# Shaping a minibinder against an AraC-type domain

The starting design is a 65-residue minibinder that lays a strand alongside a target strand and rests a helix on the neighbouring hydrophobic surface. Its target is an AraC-type arabinose-binding/dimerisation domain-containing protein from a Gemmatimonadota bacterium.

Target sequence: MPRYTYRRLSRLPLSEEGLRRYVELTMPDALPGVSVRHTVMRPGADIPVTTEDVGQLFLTVSGRGVMLLDGDRIEVSANEVVFVPARCPCGLQTLGGTDWVYLLVQSGE

Starting binder: MVSAAVRRRGASWYRFRILSGNMADLLRFLIRRREEKFRKTGNPSENDRALYAALRALLRFLESQ

This is the structural model for those sequences.
């Protein structure tokens, strides 16, 4: 199992959107133009279906979630990777009574 | 340590599940398969390029931790 550690999490700006909270992580020397969001979706979190102009790669770290992807419904849990292309409709819901934690990778491209 | 890619026929999104092994090895495997596909087809789609870039970014992030 890979181990995840996030440098300087306590020093990074925290963003909150209702029951979704995240810290944005960047590595400007190694991965310019790429961001990684360590996201916590609390129980009851429900992000309506919307689209983004860039691809999104989700790695579920712990907990369980529902992803509503272009009319399909899938459930995800730890160590599952989902790629959502640009302009693919995507909704997110926490499943169950524990936090759904994931890494979201986006490129500035 | 091989994943199963599971998606609805015709869907634009991808799902990869680790059956055994670790995430870094899965990502390396997926990246290698994409590179082989690019060599064979020679004209990757926007979606294929975006997936490849995202997989590489995730791998590099995990390796930096």
């Amino acid at each position: 199992m890979p181990r995840y550690t996030y440098r300087r999490l306590s020093r990074l700006p925290l963003s909150e959107e209702g029951l979704r909270r995240y810290v944005e992580l960047t590595m400007p020397d190694a991965l310019p133009g790429v961001s990684v969001r360590h996201t916590v979706m609390r129980p009851g979190a429900d992000i309506p279906v919307t689209t983004e102009d860039v691809g999104q790669l989700f790695l579920t770290v712990s907990g369980r979630g529902v992803m509503l992807l272009d009319g399909d419904r899938i459930e995800v849990s730890a160590n599952e990777v989902v790629f959502v292309p640009a302009r693919c409709p995507c909704g997110l819901q926490t499943l169950g009574g524990t936090d759904w934690v994931y890494l979201l990778v986006q490129s500035g491209e | 340590m091989v994943s199963a890619a599971v998606r609805r026929r015709g869907a634009s999104w991808y799902r990869f599940r680790i059956l055994s092994g670790n995430m870094a090895d899965l990502l390396r495997f997926l990246i290698r398969r994409r590179e082989e596909k690019f060599r064979k087809t020679g004209n990757p789609s926007e979606n294929d390029r975006a997936l490849y870039a995202a997989l590489r970014a995730l791998l590099r992030f995990l390796e930096s931790q």

Binder Y14 and F16 form backbone hydrogen bonds with target F83 and V81, while W13, in the preceding loop, nestles against target L69, D72 and I74. The binder's second helix runs from E46, paired with target R87, to F61, surrounded by nonpolar side chains.

All structures and binding outcomes here are computed predictions, untested by experiment. Each candidate is made from the parent, the best design so far, and replaces it only by coming out ahead.

## The strand and the second helix

What does R15Y do to a binder strand whose arginine forms a salt bridge with target E80, hydrogen-bonds to the E75 backbone and touches V82?

Predicted binding is improved, and R15Y is carried forward. The tyrosine lies against target E80 and hydrogen-bonds to it, while binder R17 loses its own salt bridge there. A ring with a hydroxyl may suit this spot better than a flexible, charged chain.

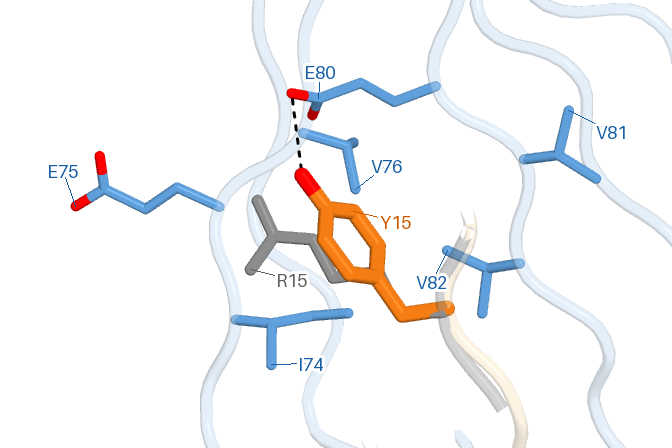
R15Y is shown with the old side chain gray, the new one orange, and target residues including E75, E80 and V82 blue. The close-ups each come from a single predicted structure, whose polar contacts are dashed; the text follows the consensus of the predictions, so the two can differ.

How do R17L, A57S and L58M fare together? In the parent, R17 touches target E80, A57 grazes target residues including L31 and V34, and L58 meets target L57, L59 and V105.

The candidate falls far behind in the prediction. The model cannot place it reliably on the target, so there are no contacts to show which mutation is responsible.

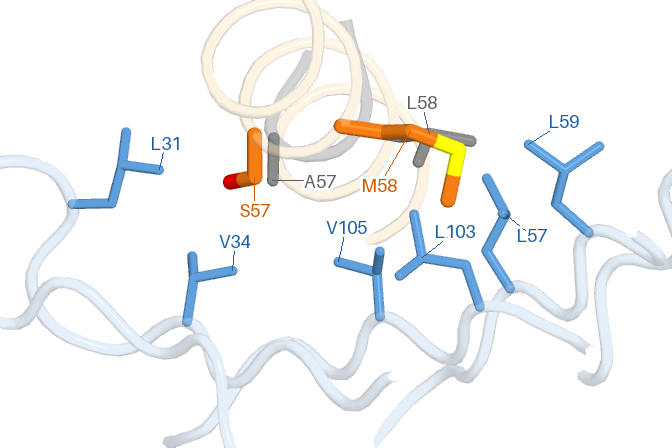
L58M and A57S appear with target L31, V34, L57, L59 and V105.

What if L58M comes with F61L and S64A instead? Binder F61 touches target Y6, L25, M27, V36 and L103, while S64 has no lasting contact.

Predicted binding is greatly reduced. M58 keeps the leucine's partners and adds target L103, but L61 retains only target L25 and L103. Losing the broad aromatic ring is a plausible cause, though it is not isolated here.

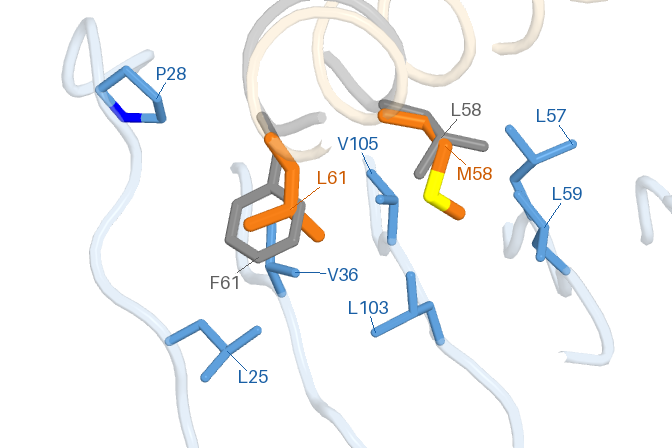
F61L and L58M are drawn among target L25, V36, L57, L59, L103 and V105.

## The loop and the adjoining strand

Where do W13Y, Y14W and N47D leave the design? Binder W13 touches target L69, D72, I74 and C88, hydrogen-bonding to D72 and the L69 backbone. Y14 pairs with target F83, and N47 rests on target P85.

Predicted binding is essentially unchanged, so the parent stays. Y13 loses the bond to target L69 and the contact with C88, W14 additionally reaches target P85, and D47 remains against it. Gains and losses may cancel.

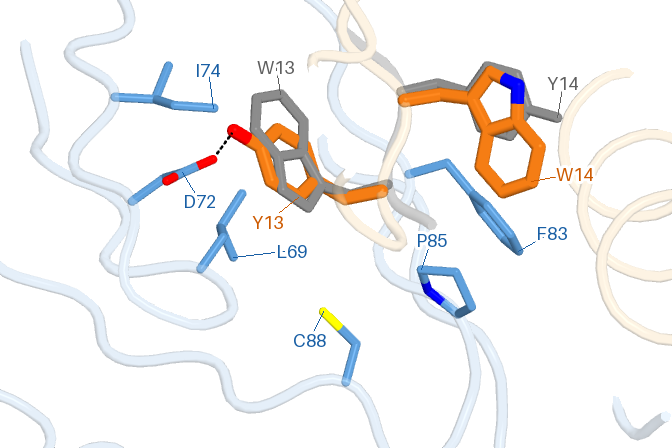
W13Y and Y14W are shown beside target L69, D72, I74, F83 and P85.

What follows from S12P, at a binder loop serine that only brushes target P85 and C88?

The candidate scores above the parent and takes its place. P12 settles against target D70 and C88. Proline restricts the backbone, so it may steady the loop as well as supply contact surface.

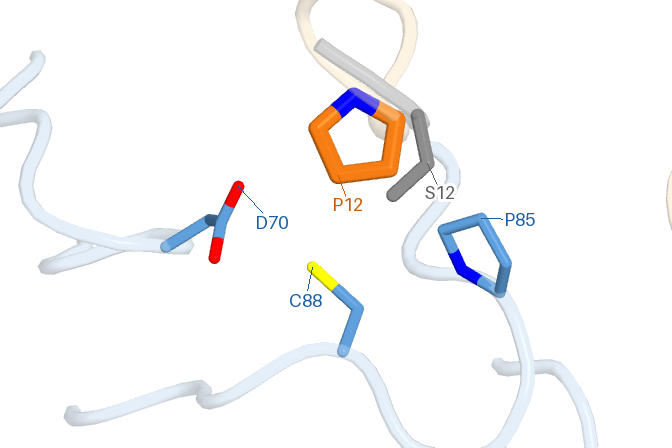
S12P appears with target D70, P85 and C88.

Suppose Y14W, Y15R and A53R are combined. Y14 pairs with target F83, Y15 bonds to target E80, and A53, on the second helix, has no regular partner. What happens?

This candidate is far less likely to bind, by the model, which finds no dependable arrangement for the complex. Disturbing two neighbouring strand residues could be the cause, but the three mutations cannot be separated here.

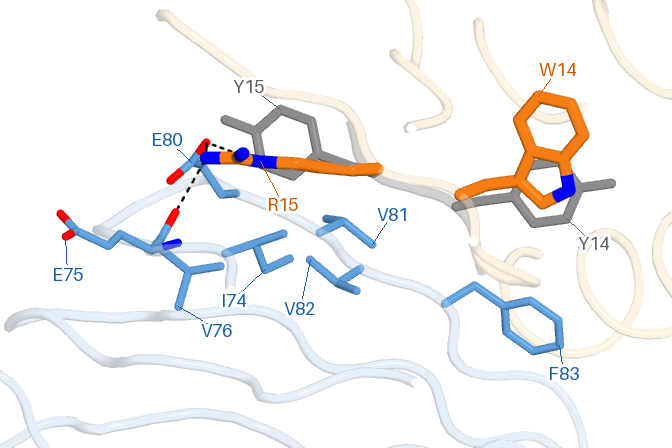
Y15R and Y14W are drawn with target E75, E80, V82 and F83.

How does W13Y, at the tryptophan bonded to target L69 and D72, perform with A54Q and R60K? On the binder helix, A54 touches target L57, and R60 lies against target A30 and L31.

It scores far below the parent. Y13 loses the bond to target L69, although Q54 bonds to the backbone of target G55 and L57, and K60 to that of D29. Binder M23 and L62 lose contact with target V81 and Y4, respectively, suggesting that the binder shifts, perhaps to accommodate glutamine. Extra hydrogen bonds need not mean a better fit.

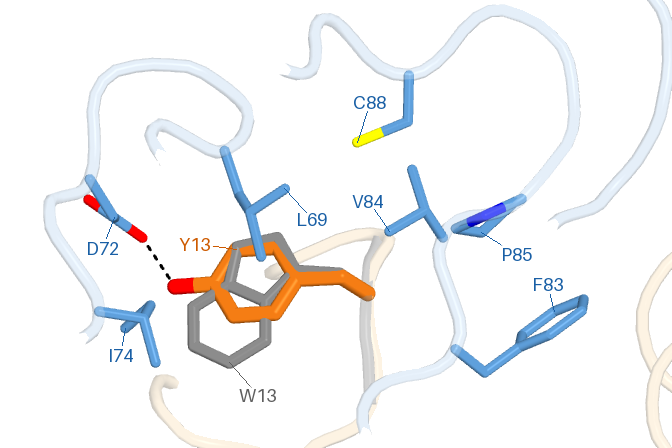
W13Y is shown among target L69, D72, I74 and C88.

What does Y14W do alone, replacing the tyrosine that lies on target F83?

It is expected to hurt greatly, and no trustworthy bound structure emerges. The same mutation was tolerated alongside W13Y and N47D, before P12 arrived, so room for the larger ring may depend on its neighbours.

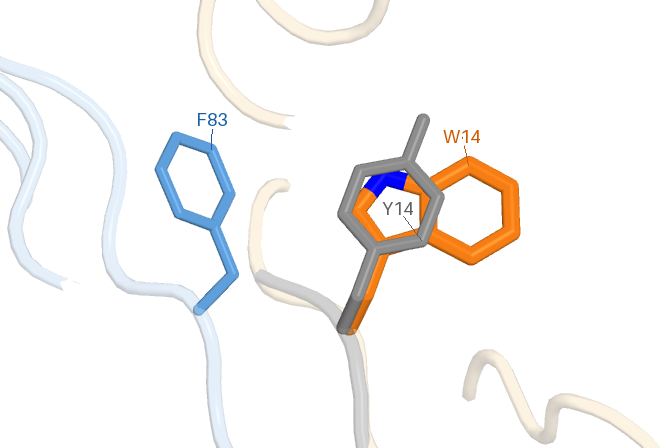
Y14W appears beside target F83.

What about Y14H with I18T and A54K, where the parent's residues touch target F83, N79 and L57, respectively?

Predicted binding drops sharply, and the binder's placement is uncertain. A long, charged lysine facing a nonpolar surface is one suspect, but either of the other mutations could contribute.

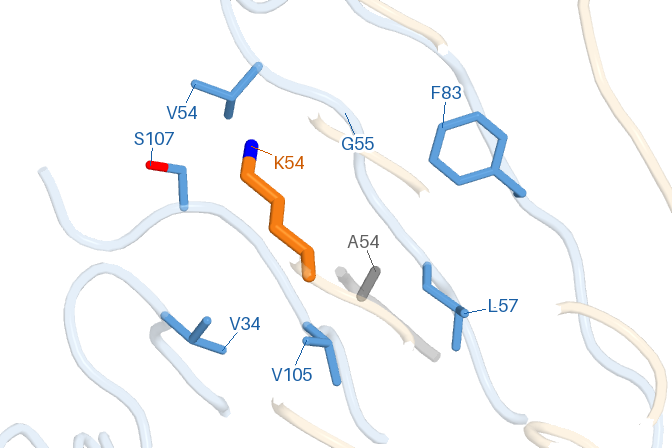
A54K is drawn with target V34, L57, F83 and V105.

## Around target E80 and F83

How does the binder respond to Y15W, L55M and Q65W? Y15 hydrogen-bonds to target E80, L55 contacts target L57, and the terminal Q65 skims target T5, Y6 and R7.

The candidate comes out far behind in the prediction. W15 spreads over target I74, E80 and V82 without the hydrogen bond, M55 scarcely reaches target L57, and W65 meets target T5 and L9. The added bulk apparently fails to make up for what is lost.

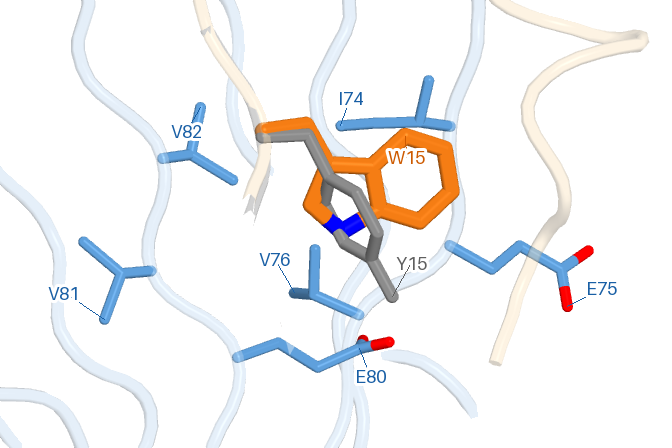
Y15W is shown with target I74, E80 and V82.

What is the effect of A50E, at a helix alanine in light contact with target F83?

Predicted binding is much reduced. E50 lies against target F83 and bonds to the A86 backbone, while farther along the helix F61 loses target M27 and L62 loses target Y4. Fitting a larger, charged group beside the aromatic ring may be costly and may displace the helix.

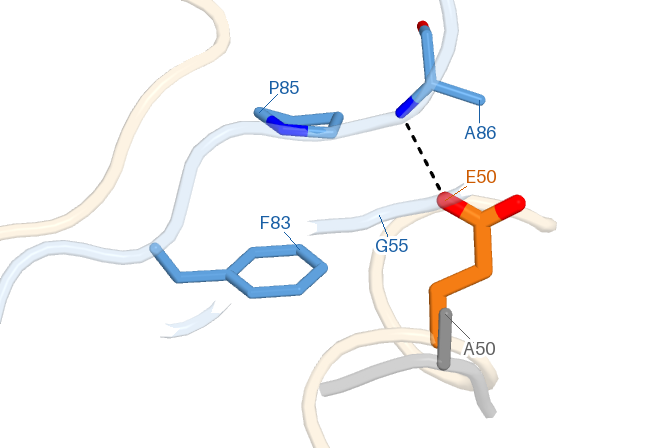
A50E appears with target G55, F83, P85 and A86.

Does the reversal Y15R help or hurt on its own, removing the tyrosine bonded to target E80?

It is expected to hurt. Arginine recovers its salt bridge with target E80 and its contacts with E75 and V82, while binder W13 loses target C88. The preference for tyrosine thus holds with P12 present, perhaps because the ring seats the strand and loop better.

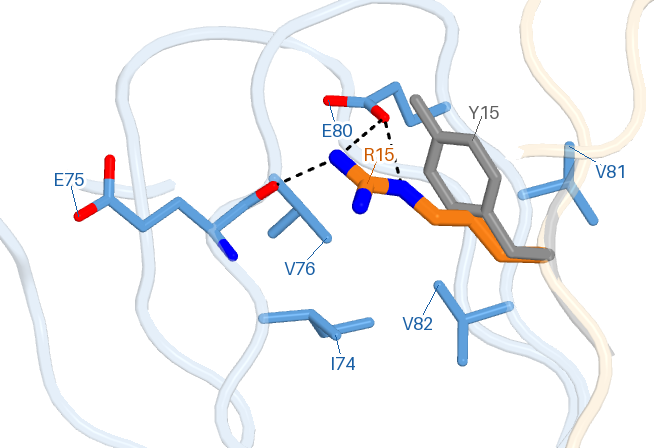
Y15R is drawn beside target E75, E80 and V82.

How does L51I compare with the parent, whose helix leucine rests on target F83?

It scores far lower. I51 still touches target F83, but binder M23 loses target N79 and V81, and W13 loses target C88, despite some gains elsewhere. Isoleucine branches nearer the backbone, which may alter how the helices sit together.

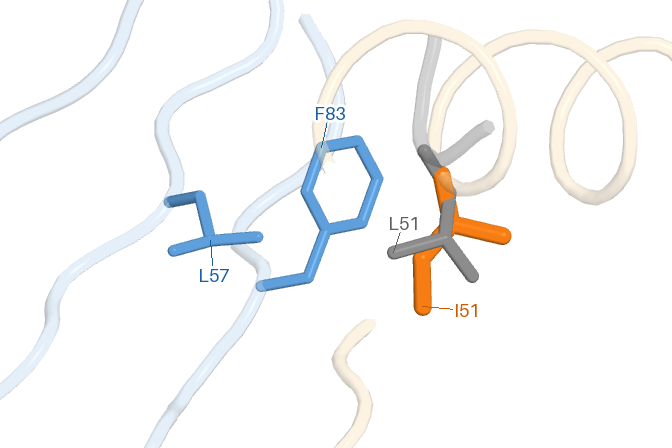
L51I is shown with target L57 and F83.

What does W13Y do by itself, where tryptophan spans target L69, D72, I74 and C88?

The candidate is less likely to bind, by the model. Tyrosine keeps those neighbours and the bond to target D72, but lacks the bond to the L69 backbone. That loss is the likely cost, and accompanying mutations may have masked it in the earlier candidate that drew level.

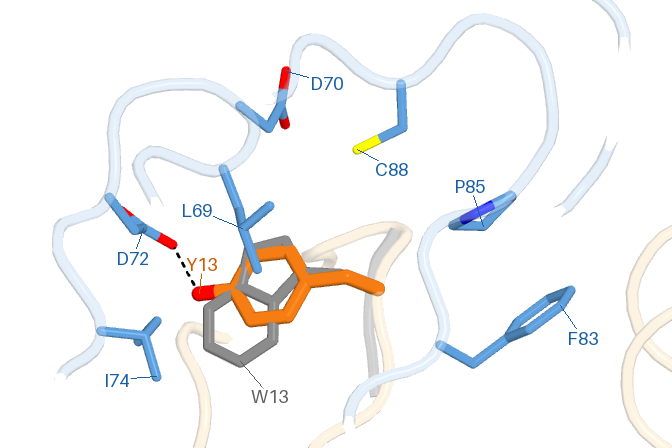
W13Y appears among target L69, D72, I74 and C88.

## The strand's end and the helix face

What results from I18V, A24I and L58A? I18, just beyond the binder strand, touches target N79. A24, in the first helix, makes no persistent contact, and L58 meets target L57, L59 and V105.

The candidate comes out ahead in the prediction, and all three mutations are kept. V18 adds a backbone hydrogen bond with target N79, I24 still has no steady partner, and A58 retains only target V105. Binder A50 and F61 gain contact with target F83 and L31, respectively. Smaller side chains may let the binder settle more comfortably, but no single mutation can take the credit.

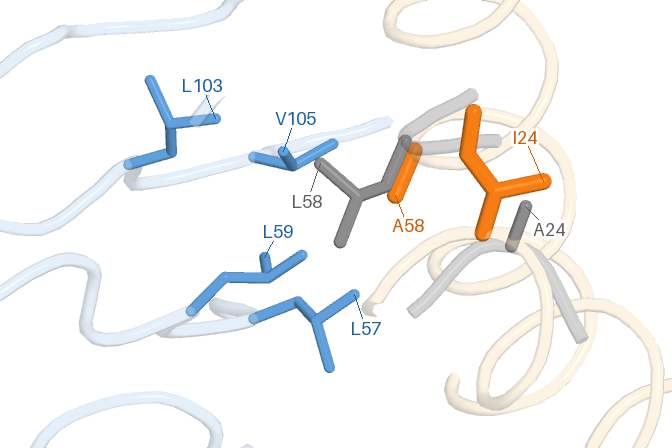
L58A and A24I are drawn with target L57, L59, L103 and V105.

What happens with F16I, where the binder's phenylalanine both lies against target V81 and pairs with its backbone?

Predicted binding is greatly reduced. The backbone bond survives, but the side chain no longer rests on target V81. Strand pairing alone seems insufficient without the ring's reach.

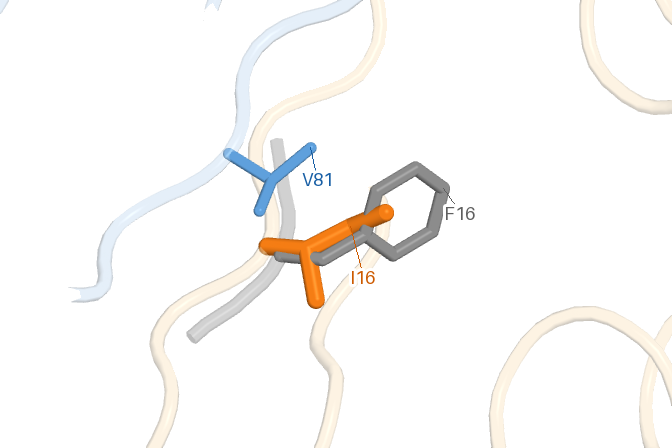
F16I is shown beside target V81.

How does F61Y fare, adding a hydroxyl to a ring that now touches target L25, M27, L31 and V36?

It scores below the parent. Y61 gains target Y4 and L103 but loses L31, while binder A50 leaves target F83 and A58 trades target V105 for L59. The polar hydroxyl may suit this hydrophobic patch poorly and nudge the helix aside.

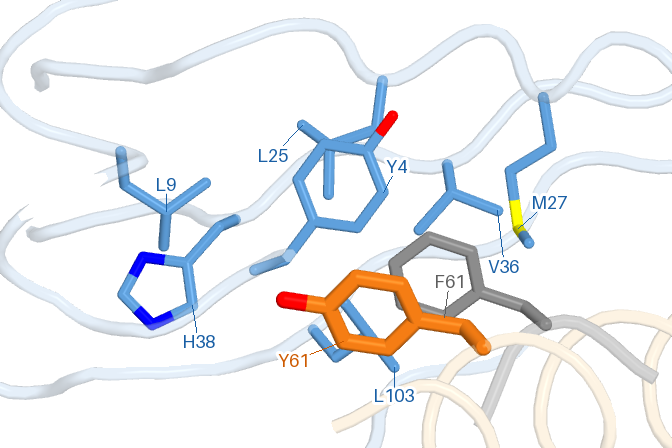
F61Y appears among target Y4, L25, M27, V36 and L103.

What does A53R do alone, at a helix position just within reach of target S107 and E109?

Predicted binding is about the same, and the parent is retained. R53 lies along target E109 and bonds to its backbone. Contact with the end of the target chain may be too mobile to add much.

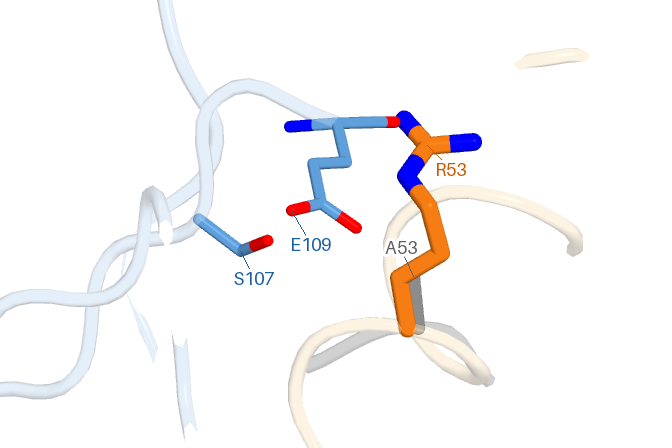
A53R is drawn with target S107 and E109.

## The whole interface

The best design carries S12P, R15Y, I18V, A24I and L58A. It comes out far ahead of the start in the prediction, with a confidently modelled interface.

Final binder: MVSAAVRRRGAPWYYFRVLSGNMIDLLRFLIRRREEKFRKTGNPSENDRALYAALRAALRFLESQ

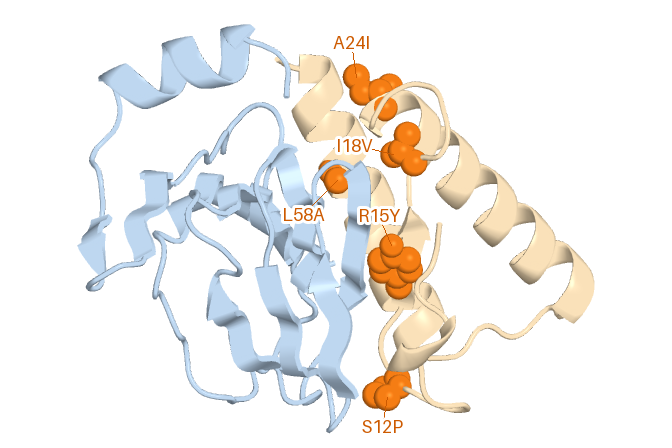
The final complex shows the target in pale blue and the binder in pale orange, with side chains that differ from the start as orange spheres.

The predictions favor a binder whose backbone pairs with target F83, V81 and N79 through positions 14, 16 and 18. Along that stretch they prefer tyrosine at 14, tyrosine at 15 to bond with target E80, and phenylalanine at 16. In the preceding loop, they favor proline at 12 and tryptophan at 13, which bonds to both target L69 and D72.

On the second helix, the model favors leucine at 51 against target F83 and phenylalanine at 61 among target L25, M27, L31 and V36. Alanine suits binder positions 50, 54 and 58, although the evidence for the latter two comes only from combined mutations. Position 53 tolerates arginine without a clear gain.

The predictions argue against glutamate at 50, isoleucine at 16 or 51, a hydroxyl on the ring at 61, and tryptophan at 14 next to P12 and W13. On this surface, a new contact appears to be worth little if it unsettles the strand, loop or helix elsewhere.